The target is the GS beta-grasp domain of glutamine synthetase from Pasteurella multocida.

Target sequence: YDIKFVLLRFTDIKGKEHGVSLPVNLVDEDLFEDGKMFDGSSVEGWKAINKADMLLMPMPETAVVDPFAQIPTLSLRCSIYEPST

Starting minibinder: PRFRGFSERENEFAERVFERIKDEDDFEKAQRIAYEMAYKEGIAKHKAGRIVITVLLNLQKARNQ

Folding the sequences together gives this model.
Amino acid sequence: YDIKFVLLRFTDIKGKEHGVSLPVNLVDEDLFEDGKMFDGSSVEGWKAINKADMLLMPMPETAVVDPFAQIPTLSLRCSIYEPST
Amino acid sequence: PRFRGFSERENEFAERVFERIKDEDDFEKAQRIAYEMAYKEGIAKHKAGRIVITVLLNLQKARNQ
Repeated sequence: YDIKFVLLRFTDIKGKEHGVSLPVNLVDEDLFEDGKMFDGSSVEGWKAINKADMLLMPMPETAVVDPFAQIPTLSLRCSIYEPST
Repeated sequence: PRFRGFSERENEFAERVFERIKDEDDFEKAQRIAYEMAYKEGIAKHKAGRIVITVLLNLQKARNQ
């Protein structure tokens, strides 16, 4: 196997699923300890729901290889937290 | 210890998983083997997932160097 990207999947409060991709070389144990901070404007479709920064906490037990990605991609589901809430 | 976010026990387990799966070419098979090892060790599923994915991705990094 040769995973190139990690897809962070998360679902908003309305049930809509979003995704943010990271190059695999940016993924280490700190991702799973601390989560990944994202600017809400950097996530397509998220700005209508949350304009502030968000913290994605991956759930590593949900990891599956994405069978539809053209480039080898690992999919992870994430919990969403806001820094001030 | 190989991973700073892991305890001494977790790093010892991670090394055994590394050795067990180092020649596996199938990500899902390697993942299944590693979870079976975690189950036998009595490791909680969420903690096992974190260890297993860390091992799998780090093994890939070692192969690509």

All structures and outcomes here are computed predictions, not experimental measurements.

## Step 1: Positions 3 and 53

The binder's loop residue F3 grazes target E29, while I53 in helix 3 rests on target F32, A63 and L74. Would F to Y at position 3 and I to M at position 53 strengthen the grip?

No, predicted binding stays roughly where it was. Y3 leans on target E29, and M53 trades target L74 for P60, perhaps an even exchange. Neither mutation is kept.

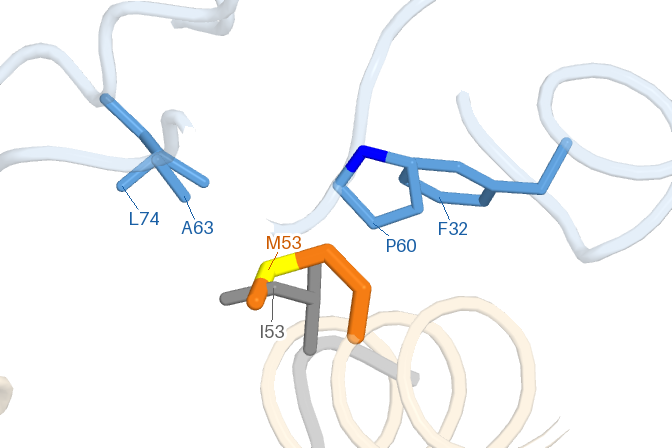
I to M at position 53, with the old side chain gray, the new one orange, and target F32, P60, A63 and L74 blue. The close-ups each come from a single predicted structure, whose polar contacts are dashed; some don't hold up in repeat predictions, and the text doesn't count them.

## Step 2: Position 5

The binder's loop residue G5 skims target E29 and E33. Should G to S at position 5 count as a gain-of-binding mutation?

Yes, it gains slightly in predicted binding and becomes the running best. Serine only brushes target E29 and D30, so contacts don't explain the gain.

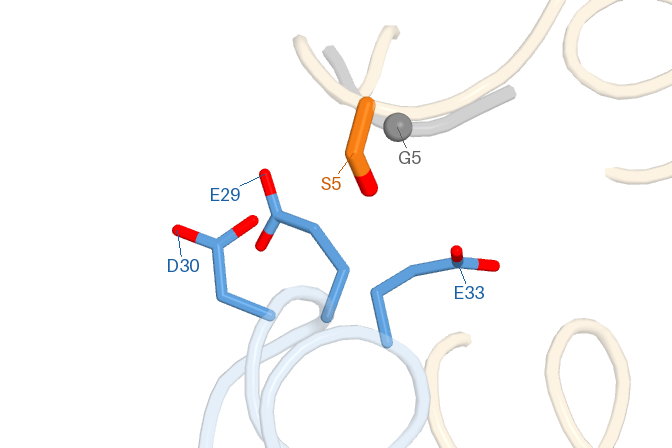
G to S at position 5, near target E29, D30 and E33.

## Step 3: Positions 45 and 53

Binder K45, in a loop, grazes target E61, and I53 sits against target F32 and A63. Is the effect of K to Y at position 45 and I to V at position 53 positive, negative or null?

Negative for predicted affinity, so both are dropped. Y45 hydrogen-bonds to target E61's backbone, while V53 meets target F32 and P60 but loses A63. Valine may be too small for this patch, though either mutation could be responsible.

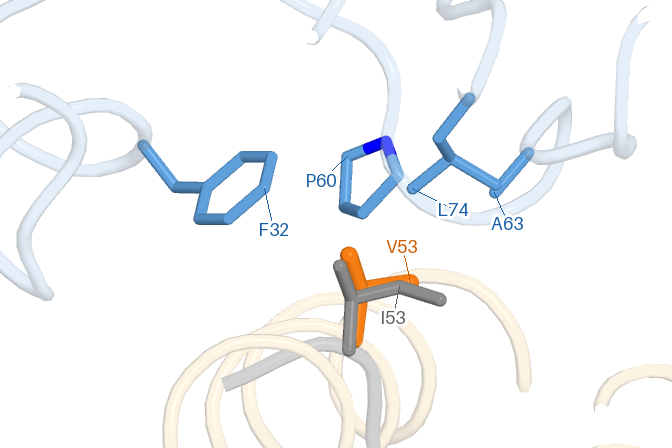
I to V at position 53, near target F32, P60, A63 and L74.

## Step 4: Positions 28, 46 and 50

Binder E28 in helix 2 skims target V65, loop residue H46 skims target P60 and E61, and R50 in helix 3 lies on target F32 and salt-bridges to E33. Would you agree that E to A at position 28, H to R at position 46 and R to I at position 50 make a better binder?

The prediction disagrees: it's about equal, and the running best stands. A28 loses contact, R46 hydrogen-bonds to target F32's backbone, and I50 meets target F32 and P60. Binder K47 takes over the salt bridge, possibly compensating.

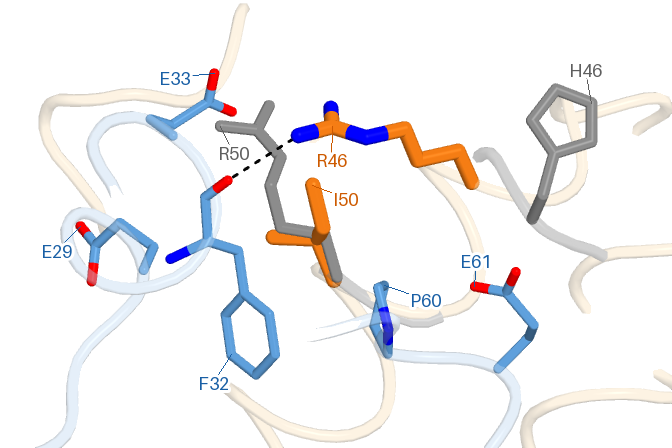
R to I at position 50 and H to R at position 46, near target F32, E33 and P60.

## Step 5: Positions 3, 28 and 60

Binder Q60 in helix 3 lies along target Y1, D2 and I3, hydrogen-bonding to I3's backbone. F3 touches target E29, and E28 grazes target V65. Would F to Y at position 3, E to L at position 28 and Q to A at position 60 tighten the grip?

No, the modelled grip weakens, and none is kept. Y3 and L28 rest on target E29 and V65, but A60 hardly reaches the target. Losing glutamine's hydrogen bond is a plausible cause.

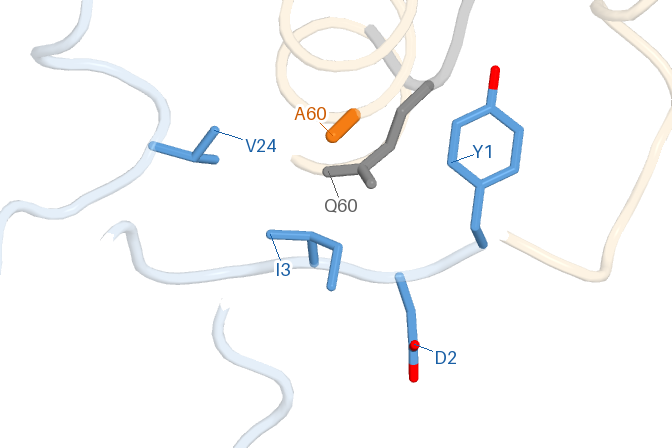
Q to A at position 60, near target Y1, D2, I3 and V24.

## Step 6: Positions 5 and 35

Binder S5 brushes target E29 and D30, and Y35 in helix 2 brushes target P60 and E61. Should S to G at position 5 with Y to E at position 35 be considered a gain?

No, the predicted effect is neutral, and the running best stays. G5 skims target E33 and E35 has no lasting contact, suggesting neither position carries much of the interface.

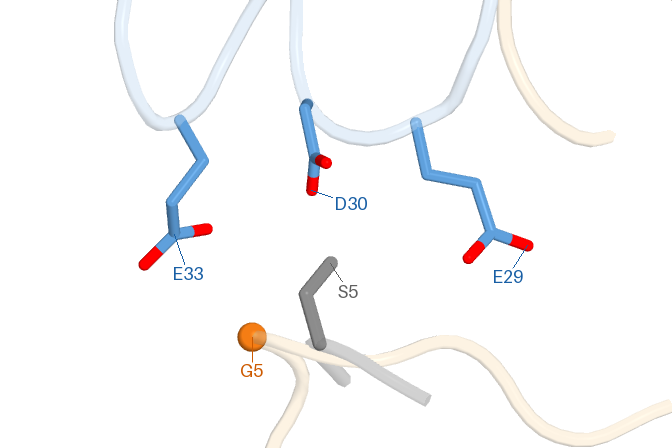
S to G at position 5, near target E29, D30 and E33.

## Step 7: Positions 49 and 54

In the binder's helix 3, G49 scarcely reaches target P60 and E61, and T54 rests on target E29. Is the effect of G to P at position 49 and T to I at position 54 positive, negative or null?

Positive for predicted affinity, and both join the running best. P49 settles against target P60 and E61, and I54 adds target F32. Proline may stiffen the helix's first turn while isoleucine buries hydrophobic surface, but this step cannot separate them.

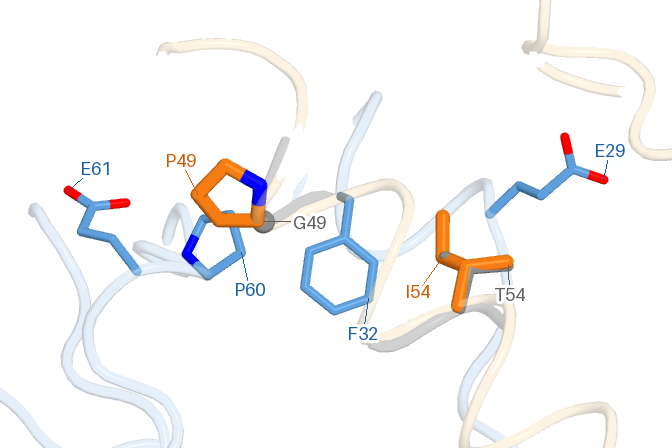
G to P at position 49 and T to I at position 54, near target E29, F32, P60 and E61.

## Step 8: Position 49

Binder P49 now sits on target P60 and E61. Suppose L to be its replacement: would you agree that P to L at position 49 beats the running best?

The prediction disagrees: it binds far worse, so proline stays. The binder can't be placed reliably, leaving no contacts to interpret. Proline's compact, rigid ring probably offers a fit that leucine cannot.

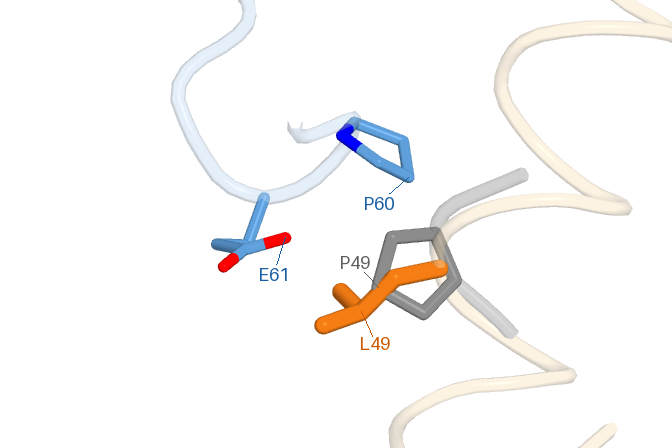
P to L at position 49, near target P60 and E61.

## Step 9: Positions 28, 30 and 53

In the binder's helix 2, E28 grazes target V65 and A30 grazes target Y1, while I53 rests on target F32 and A63. Would E to N at position 28, A to R at position 30 and I to M at position 53 strengthen the grip?

Yes, predicted binding strengthens greatly, and all three are kept. N28 and R30 only skim target V65 and D2, M53 adds target P60, and binder Q60 gains a hydrogen bond to target D2. Flexible methionine may fill the patch better, but it brought no gain in step 1's combination, so it can't take sole credit.

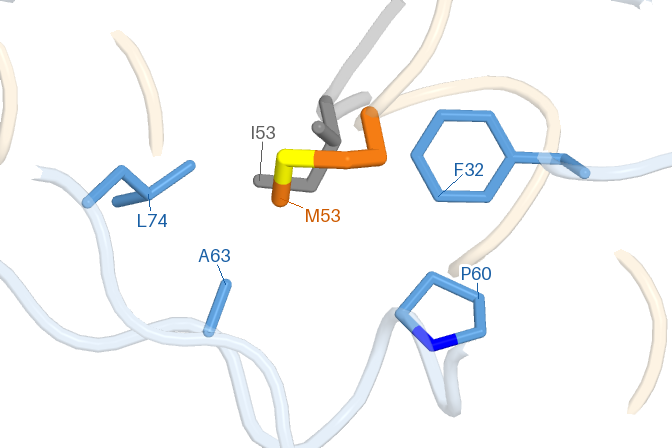
I to M at position 53, near target F32, P60, A63 and L74.

## Step 10: Positions 3 and 18

Binder F3 leans on target E29, and F18 in helix 1 has no lasting target contact. Should F to Y at position 3 with F to W at position 18 count as a gain?

No, computed binding is about the same, and neither is kept. Y3 still meets target E29 and W18 stays off the interface, probably why little changes.

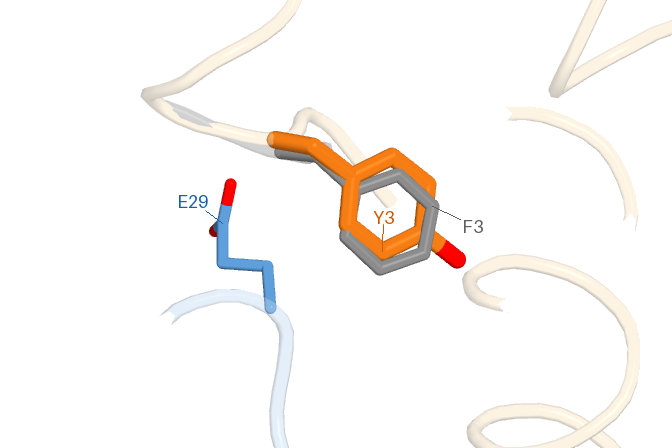
F to Y at position 3, beside target E29.

## Step 11: Position 3

Binder F3 still lies against target E29. Is the effect of F to H at position 3 positive, negative or null?

Negative for predicted affinity, so phenylalanine stays. Histidine hydrogen-bonds to target D30 and E29's backbone, but binder R4 and S5 lose their hydrogen bonds to E29. The new bonds seem not to repay that loss.

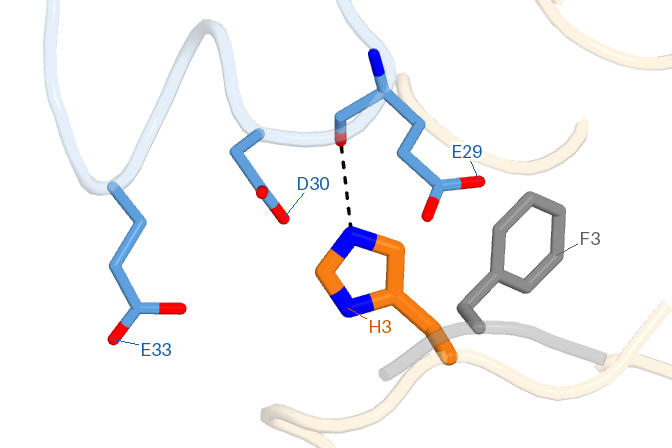
F to H at position 3, near target E29, D30 and E33.

## Step 12: Positions 53, 57 and 61

Along the binder's helix 3, M53 covers target F32, P60 and A63, L57 touches target F32, and K61 meets target V24 and N25 while hydrogen-bonding to V27's backbone. Would you agree that M to L at position 53, L to V at position 57 and K to A at position 61 improve the binder?

The prediction disagrees: it binds slightly worse, and all are dropped. L53 adds target L76, V57 shifts to target V27, and A61 keeps only target N25. The shorter side chains at 57 and 61 may explain the dip.

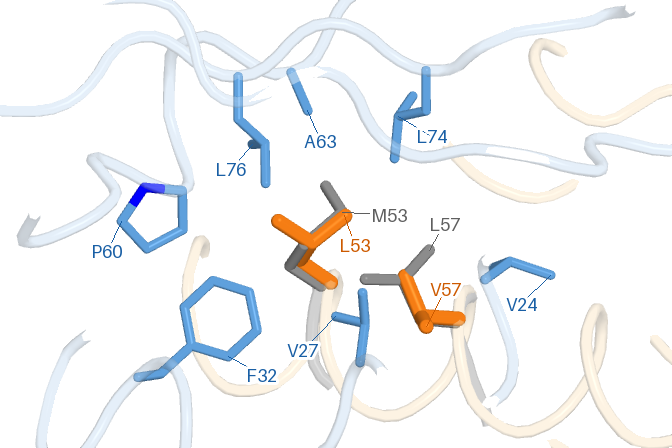
M to L at position 53 and L to V at position 57, near target V27, F32, P60 and L76.

## Step 13: Positions 3 and 47

Binder F3 touches target E29, while K47 in helix 3 has no stable target partner. Would F to Y at position 3 and K to R at position 47 firm up the grip?

No, predicted binding hardly moves, and the running best stands. Y3 keeps target E29 and R47 finds no partner, so these conservative swaps appear merely tolerated.

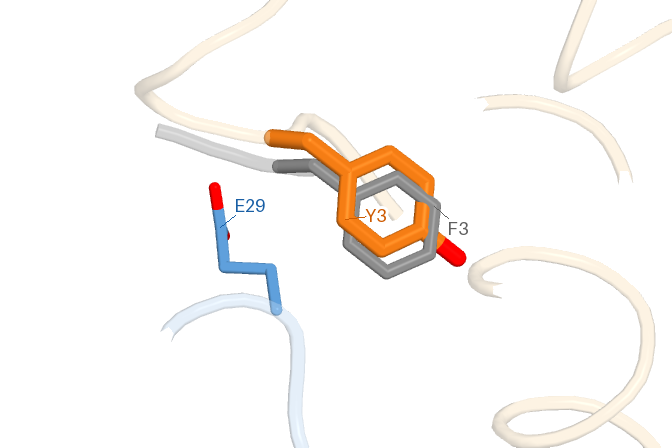
F to Y at position 3, beside target E29.

## Step 14: Positions 27 and 53

Binder F27 in helix 2 nestles against target I3, V65 and L74, and M53 against target F32, P60 and A63. Should F to W at position 27 with M to L at position 53 be considered a gain?

No, the modelled effect is neutral, and neither is kept. Both retain their partners, and L53 adds target L76. Each site seems to accept another large hydrophobic residue.

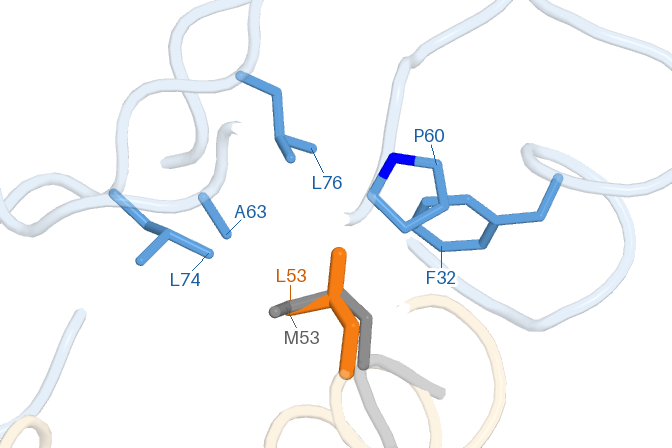
M to L at position 53, near target F32, P60, A63 and L76.

## Step 15: Positions 49 and 60

Binder P49 rests on target P60 and E61, while binder Q60 hydrogen-bonds to target D2 and I3. Is the effect of P to A at position 49 and Q to R at position 60 positive, negative or null?

Strongly negative in the prediction, and both are dropped. No trustworthy arrangement of the complex emerges. Losing proline could suffice, given step 8, though arginine may contribute.

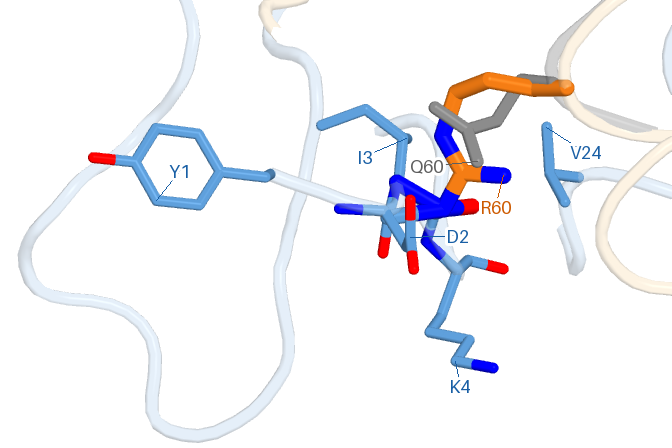
Q to R at position 60, near target Y1, D2, I3 and K4.

## Step 16: Positions 28, 49 and 54

Binder N28 skims target V65, P49 meets target P60 and E61, and I54 meets target E29 and F32. Would you agree that N to L at position 28, P to G at position 49 and I to V at position 54 beat the running best?

The prediction disagrees: it binds far worse, and none is kept. L28 settles on target V65 and V54 keeps its partners, but G49 only grazes target P60. Binder R50 and M53 also lose contacts, suggesting glycine loosens this end of the helix.

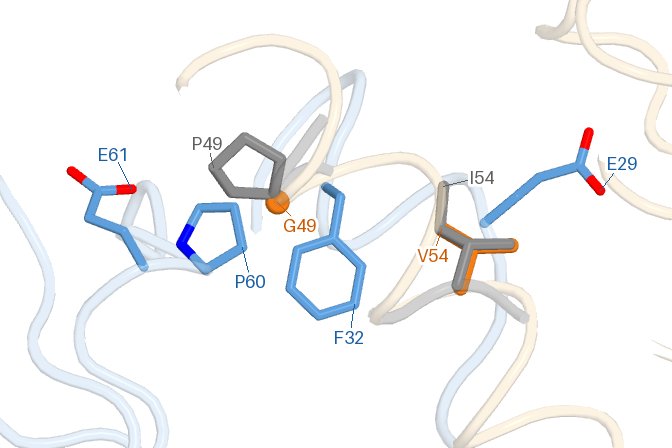
P to G at position 49 and I to V at position 54, near target E29, F32, P60 and E61.

## Step 17: Positions 27 and 49

Binder F27 covers target I3, V65 and L74, and P49 covers target P60 and E61. Would F to I at position 27 and P to F at position 49 strengthen the grip?

No, the predicted grip weakens sharply, and both are dropped. The binder's placement is too uncertain to read contacts. Proline's loss is again the likely cause, though the mutation at 27 isn't tested alone.

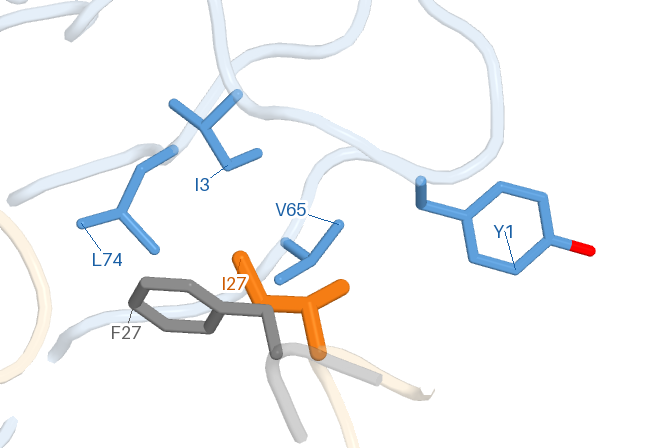
F to I at position 27, near target Y1, I3, V65 and L74.

## What the predictions favor

The overall best design comes from step 9. It carries S5, N28, R30, P49, M53 and I54, and is predicted to bind far better than the start, with a confidently modelled interface.

Final sequence: PRFRSFSERENEFAERVFERIKDEDDFNKRQRIAYEMAYKEGIAKHKAPRIVMIVLLNLQKARNQ

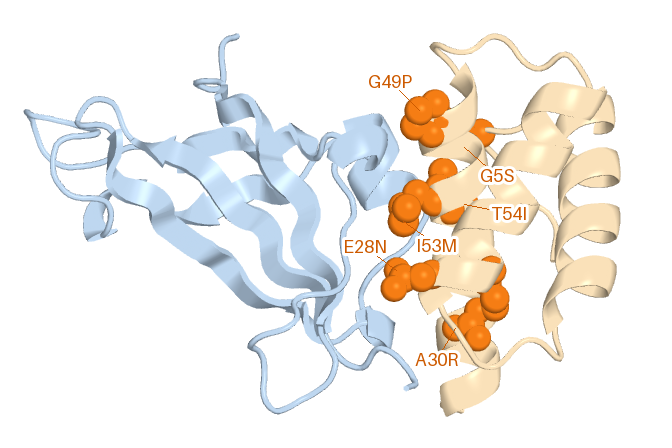
The final complex, with the target pale blue, the binder pale orange and side chains that differ from the start as orange spheres.

The predictions most clearly favor proline at binder position 49, against target P60 and E61. They also favor hydrophobic side chains around target F32, namely methionine (or perhaps leucine) at 53, isoleucine at 54 and leucine at 57, plus a large aromatic at 27 for target I3, V65 and L74.

Polar contacts frame that core. Binder Q60 hydrogen-bonds to target D2 and I3, and binder K61 to target V27's backbone. Binder R4 and S5 engage acidic target E29 and D30, alongside phenylalanine or tyrosine at position 3.

The predictions argue against histidine at 3 and, less certainly, against small side chains at 53, 57, 60 or 61. Above all, they argue against replacing P49: every variant that gives it up fares far worse.